The antibody Fv covered a largely hydrophobic patch of strands on bacterial large ribosomal subunit protein bL21, together with adjoining loops that offered exposed backbone and a lysine.

Target: MTIAVIATGGKQYIVTKDTKVRVEKIDGKKGDTVTFDTVLLIADDAGKACKLGTPKIAGAVVTAKILRQGRAKKVIIGKYKNKTRYRRTQGHKQYFTEVEISNIQEKKG

Starting Fv: VH: EVQLVESGPGLVQPSQSLSITCTVSGFSLSTYLIHWVRQSPGKGLEWLGVILPFGATKYNAAFISRLSITKDNSKSQVFFKMNSLQPNDTAVYYCDRDDLTEGSLDYWGQGTLVTVSA VL: DVLMTQSPLSLPVSLGDQASISCRSSQTLLSSKGDNLLEWYLQKPGQSPKLLIYKASNRAYGVPDRFSGSGSGTDFTLKISRVEAEDLGVYYCFQSLKLERTFGGGTKLEIK

Predicted structure:
Amino acid sequence: MTIAVIATGGKQYIVTKDTKVRVEKIDGKKGDTVTFDTVLLIADDAGKACKLGTPKIAGAVVTAKILRQGRAKKVIIGKYKNKTRYRRTQGHKQYFTEVEISNIQEKKG
Amino acid sequence: EVQLVESGPGLVQPSQSLSITCTVSGFSLSTYLIHWVRQSPGKGLEWLGVILPFGATKYNAAFISRLSITKDNSKSQVFFKMNSLQPNDTAVYYCDRDDLTEGSLDYWGQGTLVTVSA
Amino acid sequence: DVLMTQSPLSLPVSLGDQASISCRSSQTLLSSKGDNLLEWYLQKPGQSPKLLIYKASNRAYGVPDRFSGSGSGTDFTLKISRVEAEDLGVYYCFQSLKLERTFGGGTKLEIK
């Protein structure tokens, strides 16, 4: 089984075929296909026989299907804040897109 | 010459955090995986987690809620942090190099003993 | 998780004896490329563990040929044909099939 590390939305994800992963929000609807073209590493499921990017592996892609759009609870760390009407939108929620990995492709000629 | 050296606090009070630095030489962190393993008198060797060349991590499920591994490739350092230590976390902690081709944990640090006081 | 079970936990021997250590995994360690991703490590007293065997049967560099690994799937064996004093210590099996690695519980090889 092949694993890949993809980078999207400023985060990295270790993925393999048929797994579900929550990534930073991507526009789209349930059933849409998305392509991740920033693939940093491809390996077997032991993490061996790696191709490493410099920083990205040219021509490598990971395709996935959108399962849903969602919203994570915001974690508020530690500081006292004054509330005002002007600032009520400062607490932006962390939106995510849940996808199911369809294929990891190193390079197709 | 390939070397890994763990540097930790020795003694930790219960419920506090553990921080260990693994300093490597003779190879680049941008092309190798680093695993963390501990050894306790009651449990032998226990795999804790791994950090991949570009910073992605995977953790032992039993530790995922309190373990964080990060690194700075330019400083040749890997940082291990574990929260909420208890006496049964007393162990020797190792960082290990993973050979990406044929071997697995081909180079081990000397280990650092961490004692959690009762 | 892949569970790794070693037996025996303690193996007393006389020098020159043959020794045999068993390791069983909770699932097959056969990779899609046909390799059994099972390793053996020896930890001598006062030292860090060192790799002895990889891919179930391949000796690591510098490992004497009196060490041999065998097995496939879920059942693996390490044999030492003639135990020497330098072979004493704790032997661990280890699966590298999954990124989440697992050690066996260890087998202490010691003098009777």

All structures and binding effects here were computed, not measured. Numbering ran sequentially along each chain, and binder residues are marked VH or VL.

The first candidate was VL L99->M, at a CDR-L3 leucine that lay against target I14 and shared a backbone hydrogen bond with target D45. One would have expected it to bind far more weakly than the baseline, which was the starting Fv. No reliable pose emerged, perhaps because flexible methionine fitted less snugly than branched leucine.

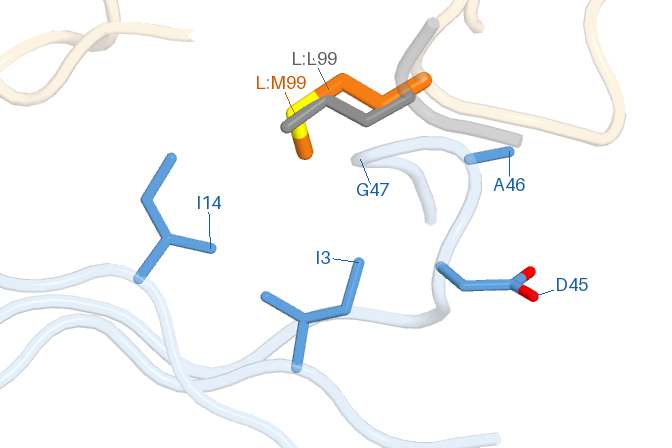
VL L99->M near target I14 and D45, with the old side chain gray, the new one orange and target residues blue. The close-ups each come from a single predicted structure, whose polar contacts are dashed; a bond that most other predictions lack is treated as absent in the text.

VH L52->V shortened a CDR-H2 leucine that also rested on target I14. Modeling suggested much looser binding than the baseline's. The Fv could not be placed with confidence; valine may have lacked the necessary reach.

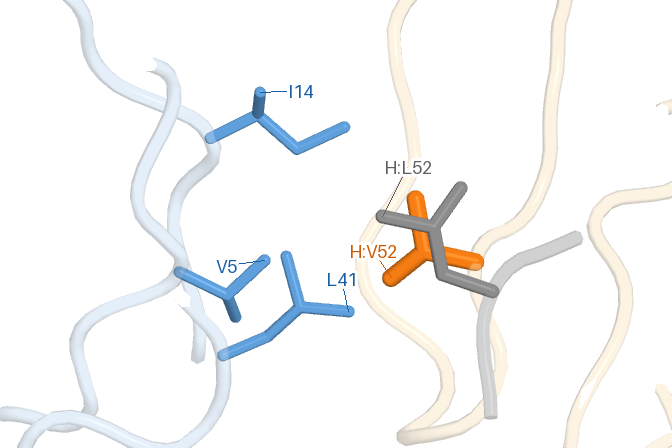
VH L52->V with target V5, I14 and L41.

VH D98->R/VL L97->F/VL L99->R changed, respectively, a residue grazing target K48, a backbone partner of target A46 and the leucine on target I14. In the prediction, the set appeared to impair binding severely. The pose was uncertain. Repulsion between arginine and the target lysine was one possible cause, lost hydrophobic packing another.

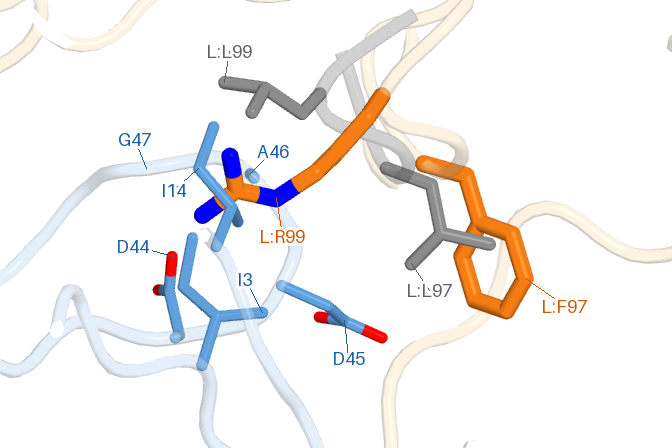
VL L97->F/VL L99->R laid onto the earlier pose, near target I14, D45 and A46.

VH L52->N put an amide where leucine had met target I14. Far weaker binding than the baseline's was expected. No dependable complex formed, plausibly because a polar group made a poor partner for isoleucine.

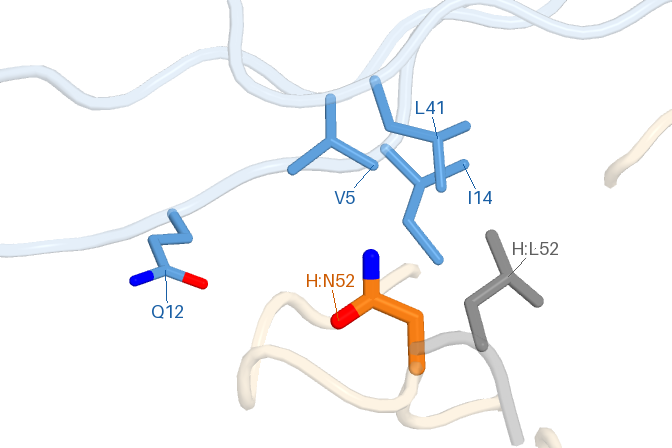
VH L52->N with target V5, Q12, I14 and L41.

VL S96->M replaced a CDR-L3 serine that only brushed target A46. The modeled complex suggested tighter binding, and this became the baseline. Methionine lay against target K48, while VH L100 and VH T101 gained backbone hydrogen bonds to target C50 and A49, respectively. The longer side chain probably supported the lysine's hydrocarbon stem, helping that loop pair with CDR-H3.

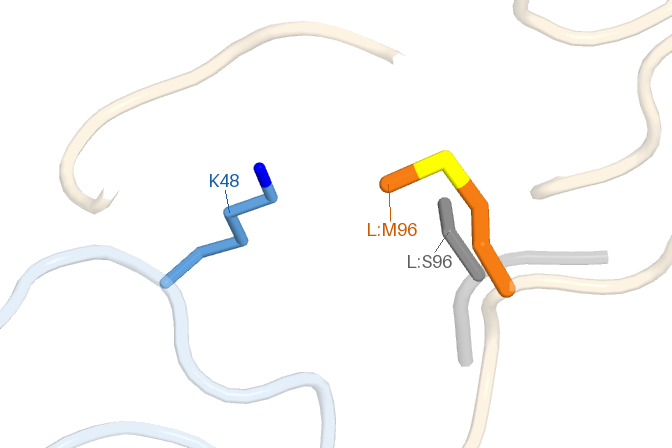
VL S96->M beside target K48.

In VH F54->Q/VH T101->V/VL L99->G, the phenylalanine had covered target L40 and bonded through its backbone to target Q12, the threonine had paired with target A49, and the leucine had met target I14 and D45. The combination appeared to impair predicted binding greatly. No trustworthy pose remained, possibly because two hydrophobic contacts went at once.

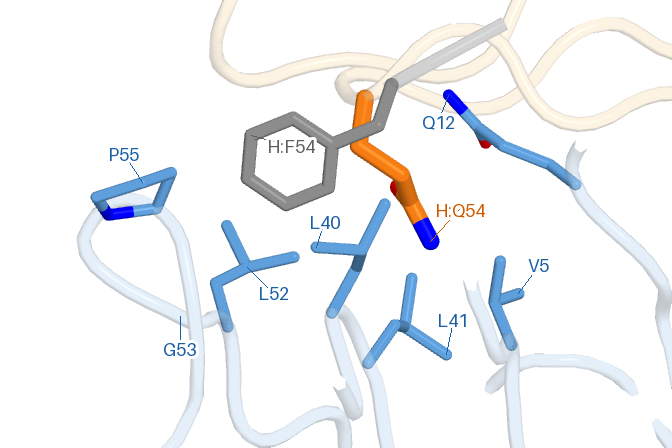
VH F54->Q laid onto the earlier pose, near target Q12, L40 and L52.

VH F54->Y/VH T101->S/VH E102->Y altered the same phenylalanine and threonine, plus a glutamate at the fringe of target K48. One would have expected weaker binding than the baseline's. VH Y54 added contacts with target L52, G53 and P55 and a hydrogen bond to the target G53 backbone, while VH Y102 stayed marginal. However, VH S101 lost steady contact and VH L100 lost its bond to target C50, which may have outweighed those gains.

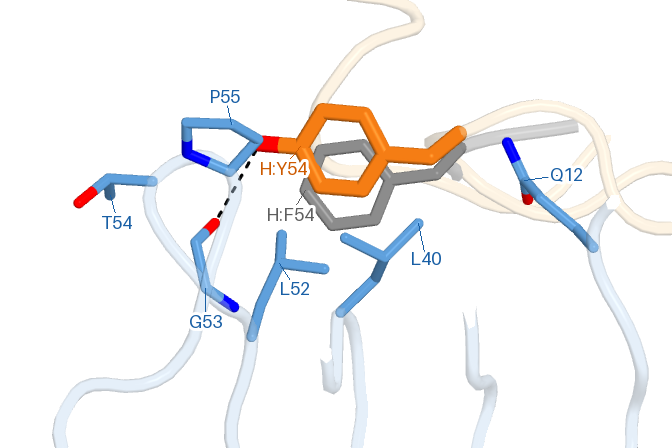
VH F54->Y with target L40, L52, G53 and P55.

VH G103->W replaced a CDR-H3 glycine whose backbone hydrogen-bonded to target K48. The modeled complex suggested far looser binding. Tryptophan settled on target I3 instead. Target K48 lost its salt bridge with VH D98 and its bond to the VH D99 backbone, and VH L100 no longer paired with target A49. The bulky ring had probably displaced the loop.

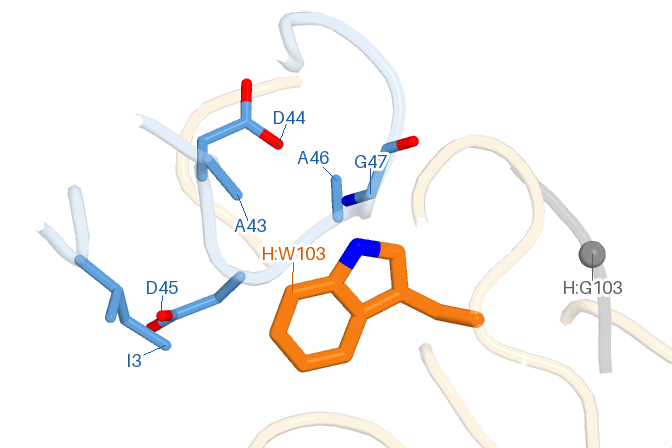
VH G103->W near target I3, D44 and D45, with the old binder laid onto the new pose.

VH L52->F/VH F54->H/VH L100->G changed the residues on target I14 and L40, plus a leucine that paired with the backbone of target A49 and C50 and leaned on target C50 and L52. Computed binding appeared heavily impaired. With no credible pose the cause stayed open, although glycine would have removed packing and made CDR-H3 more flexible.

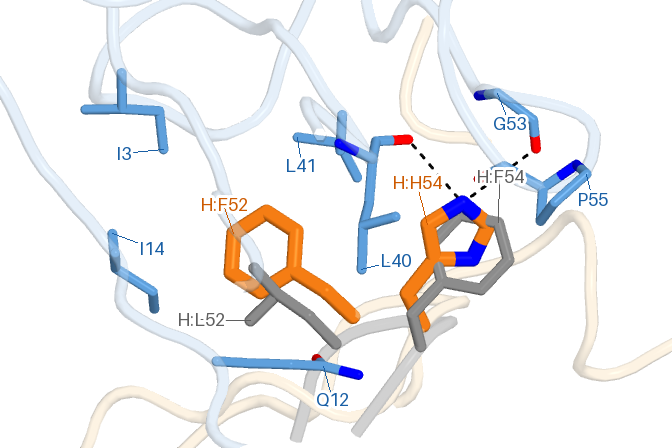
VH L52->F/VH F54->H with target I14, L40 and L41.

VH D98->F/VH L100->E/VL L97->Y replaced the salt-bridge partner of target K48, that same CDR-H3 leucine, and a residue by then only skimming target D45 and A46. This candidate was expected to bind more weakly than the baseline. VH F98 held no stable contact, VH E100 and VL Y97 hardly reached the target, and the backbone bonds of VH T101 and VH G103 disappeared. A new bond from VL S32 to target M1 apparently could not offset the loosened CDR-H3.

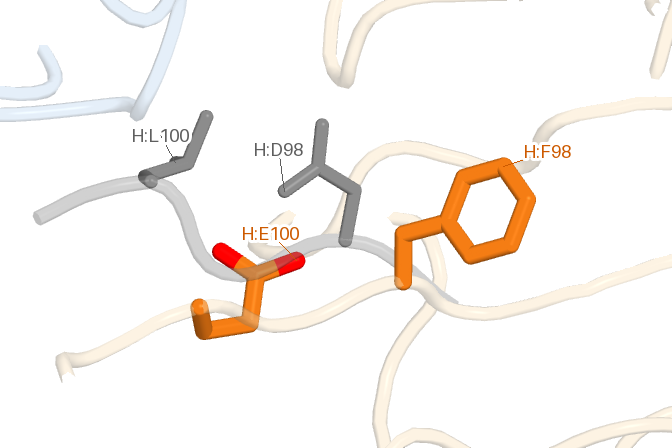
VH D98->F/VH L100->E, with the old binder laid onto the new pose and no target residue close enough to draw.

VH S30->T/VH T31->A/VL L97->N involved two CDR-H1 residues in faint contact with target L52 and the leucine skimming target D45 and A46. The modeled complex suggested tighter binding, and all three replacements entered the baseline. VH A31 made no lasting contact and the other two remained peripheral, so the contacts did not explain the gain.

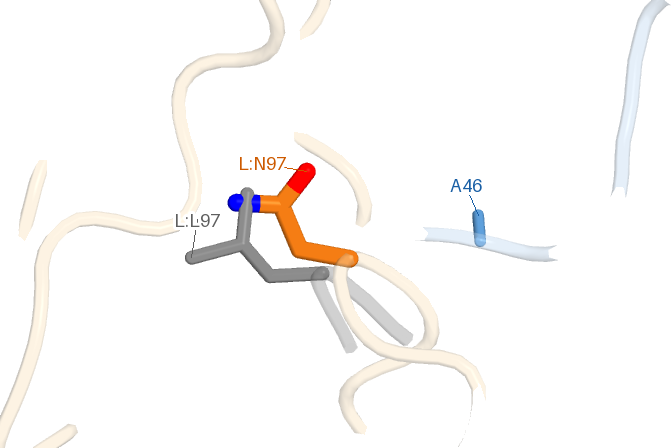
VL L97->N beside target A46.

VH L52->F, this time alone, enlarged the leucine on target I14. It appeared to impair modeled binding. The ring reached target I14 and L41, but VH P53 came off target L41 and L52, and VH L100 shifted from target C50 to target L41 and A49. The extra bulk seemed to crowd its neighbors.

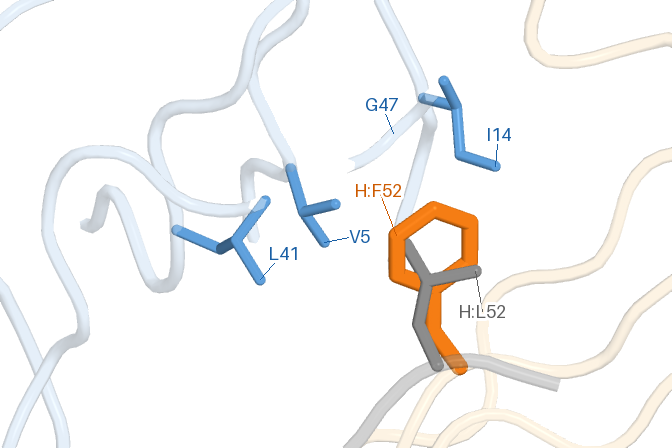
VH L52->F with target V5, I14 and L41.

In VH F54->Y/VH K58->R/VH L100->I, the phenylalanine had covered target L40, L52 and G53, the lysine target I14, and the leucine target C50 and L52. One would have expected tighter binding, and this candidate became the baseline. Tyrosine added target P55 and a hydrogen bond to the target G53 backbone. Arginine stayed on target I14, and isoleucine lay against target L41 and A49, keeping the backbone bond to the latter. Tyrosine had made the same contacts in an earlier, less favored set, so any benefit may have depended on a well-seated CDR-H3; no single replacement could be credited.

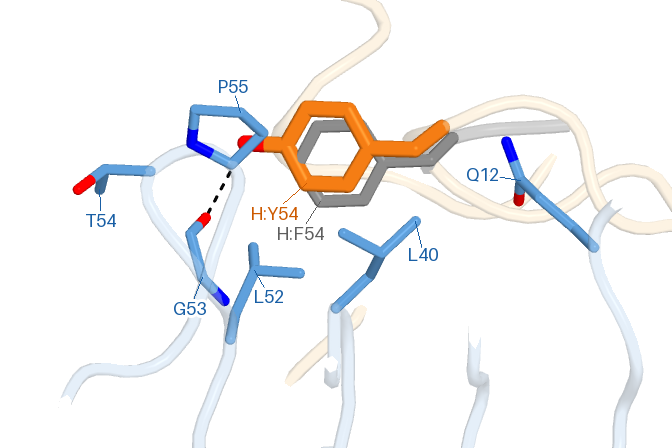
VH F54->Y with target Q12, L40, G53 and P55.

VH L33->I/VH A56->V/VH G103->P changed a leucine grazing target G47, an alanine tucked against target V5 and I14 and bonded to target Q12, and the glycine bonded to target K48. Modeling suggested much looser binding. No convincing pose was found. Valine may have been too large, or proline, which lacks a backbone NH, may have disrupted CDR-H3.

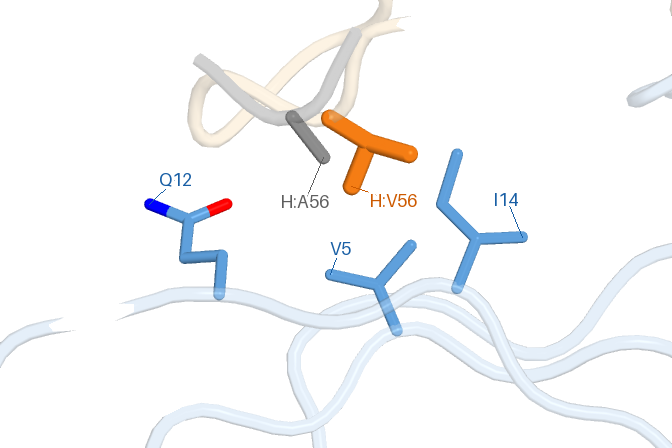
VH A56->V laid onto the earlier pose, near target V5, Q12 and I14.

VH P53->W replaced the CDR-H2 proline resting on target L52. It appeared to impair predicted binding sharply. The complex had no reliable arrangement, suggesting that the site needed proline's compactness or its hold on loop shape.

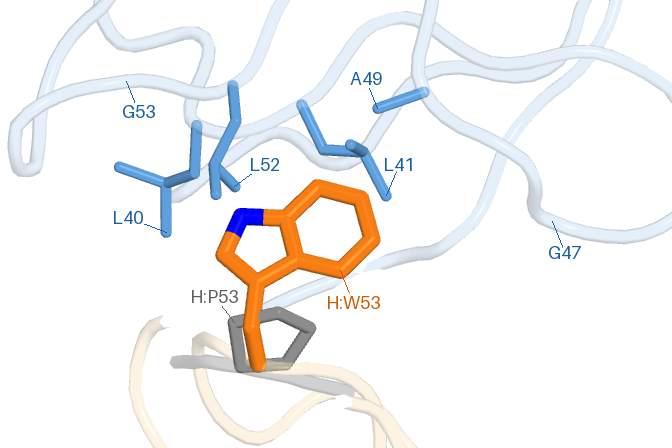
VH P53->W laid onto the earlier pose, near target L40, L41 and L52.

VH L52->V/VH D98->R/VH I100->L changed the leucine on target I14, the aspartate paired with target K48 and the isoleucine on target L41 and A49. Far weaker binding than the baseline's was expected, and the pose was unresolved. Leucine had served at VH 100 before, so suspicion fell on the valine, already unfavorable alone, and on the charge reversal.

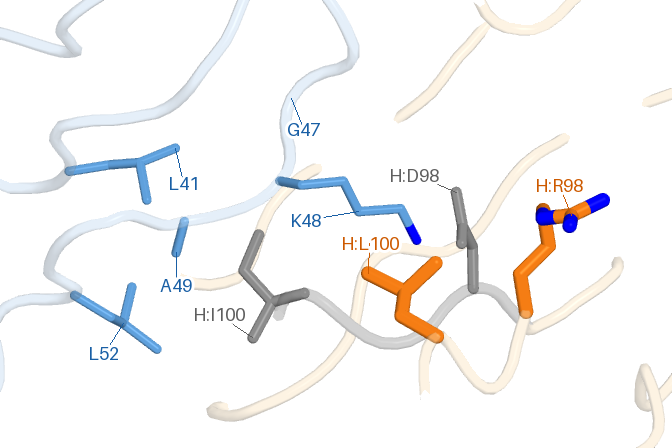
VH D98->R/VH I100->L laid onto the earlier pose, near target L41, K48 and A49.

The best design carried VH S30->T/VH T31->A/VH F54->Y/VH K58->R/VH L100->I/VL S96->M/VL L97->N. It had a confidently modeled interface and was predicted to bind far better than the starting Fv.

Final Fv: VH: EVQLVESGPGLVQPSQSLSITCTVSGFSLTAYLIHWVRQSPGKGLEWLGVILPYGATRYNAAFISRLSITKDNSKSQVFFKMNSLQPNDTAVYYCDRDDITEGSLDYWGQGTLVTVSA VL: DVLMTQSPLSLPVSLGDQASISCRSSQTLLSSKGDNLLEWYLQKPGQSPKLLIYKASNRAYGVPDRFSGSGSGTDFTLKISRVEAEDLGVYYCFQMNKLERTFGGGTKLEIK

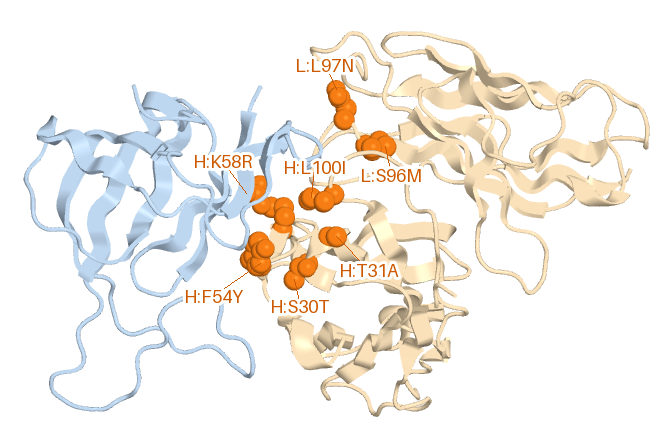
The whole final complex, with the target pale blue, the binder pale orange and side chains that differ from the start as orange spheres.

Overall, the predictions favored closely sized hydrophobic side chains over the target's strands: leucines at VH 52 and VL 99 on target I14, proline at VH 53 on target L52, and alanine at VH 56 by target V5. VH 54 suited phenylalanine or tyrosine over target L40, with tyrosine also bonding to the target G53 backbone. Along the target's lysine-bearing loop, they favored leucine or isoleucine at VH 100, backbone pairing with target A49, and aspartate at VH 98 and glycine at VH 103 to hold target K48. Methionine at VL 96 was the only replacement shown to help alone, although its lysine contact was not among the final design's main ones.

The predictions disfavored shorter, polar or aromatic residues at VH 52, tryptophan at VH 53 or VH 103, and even methionine at VL 99. On the weaker evidence of combined replacements, they also argued against removing the negative charge at VH 98 or the hydrophobic side chain at VH 100.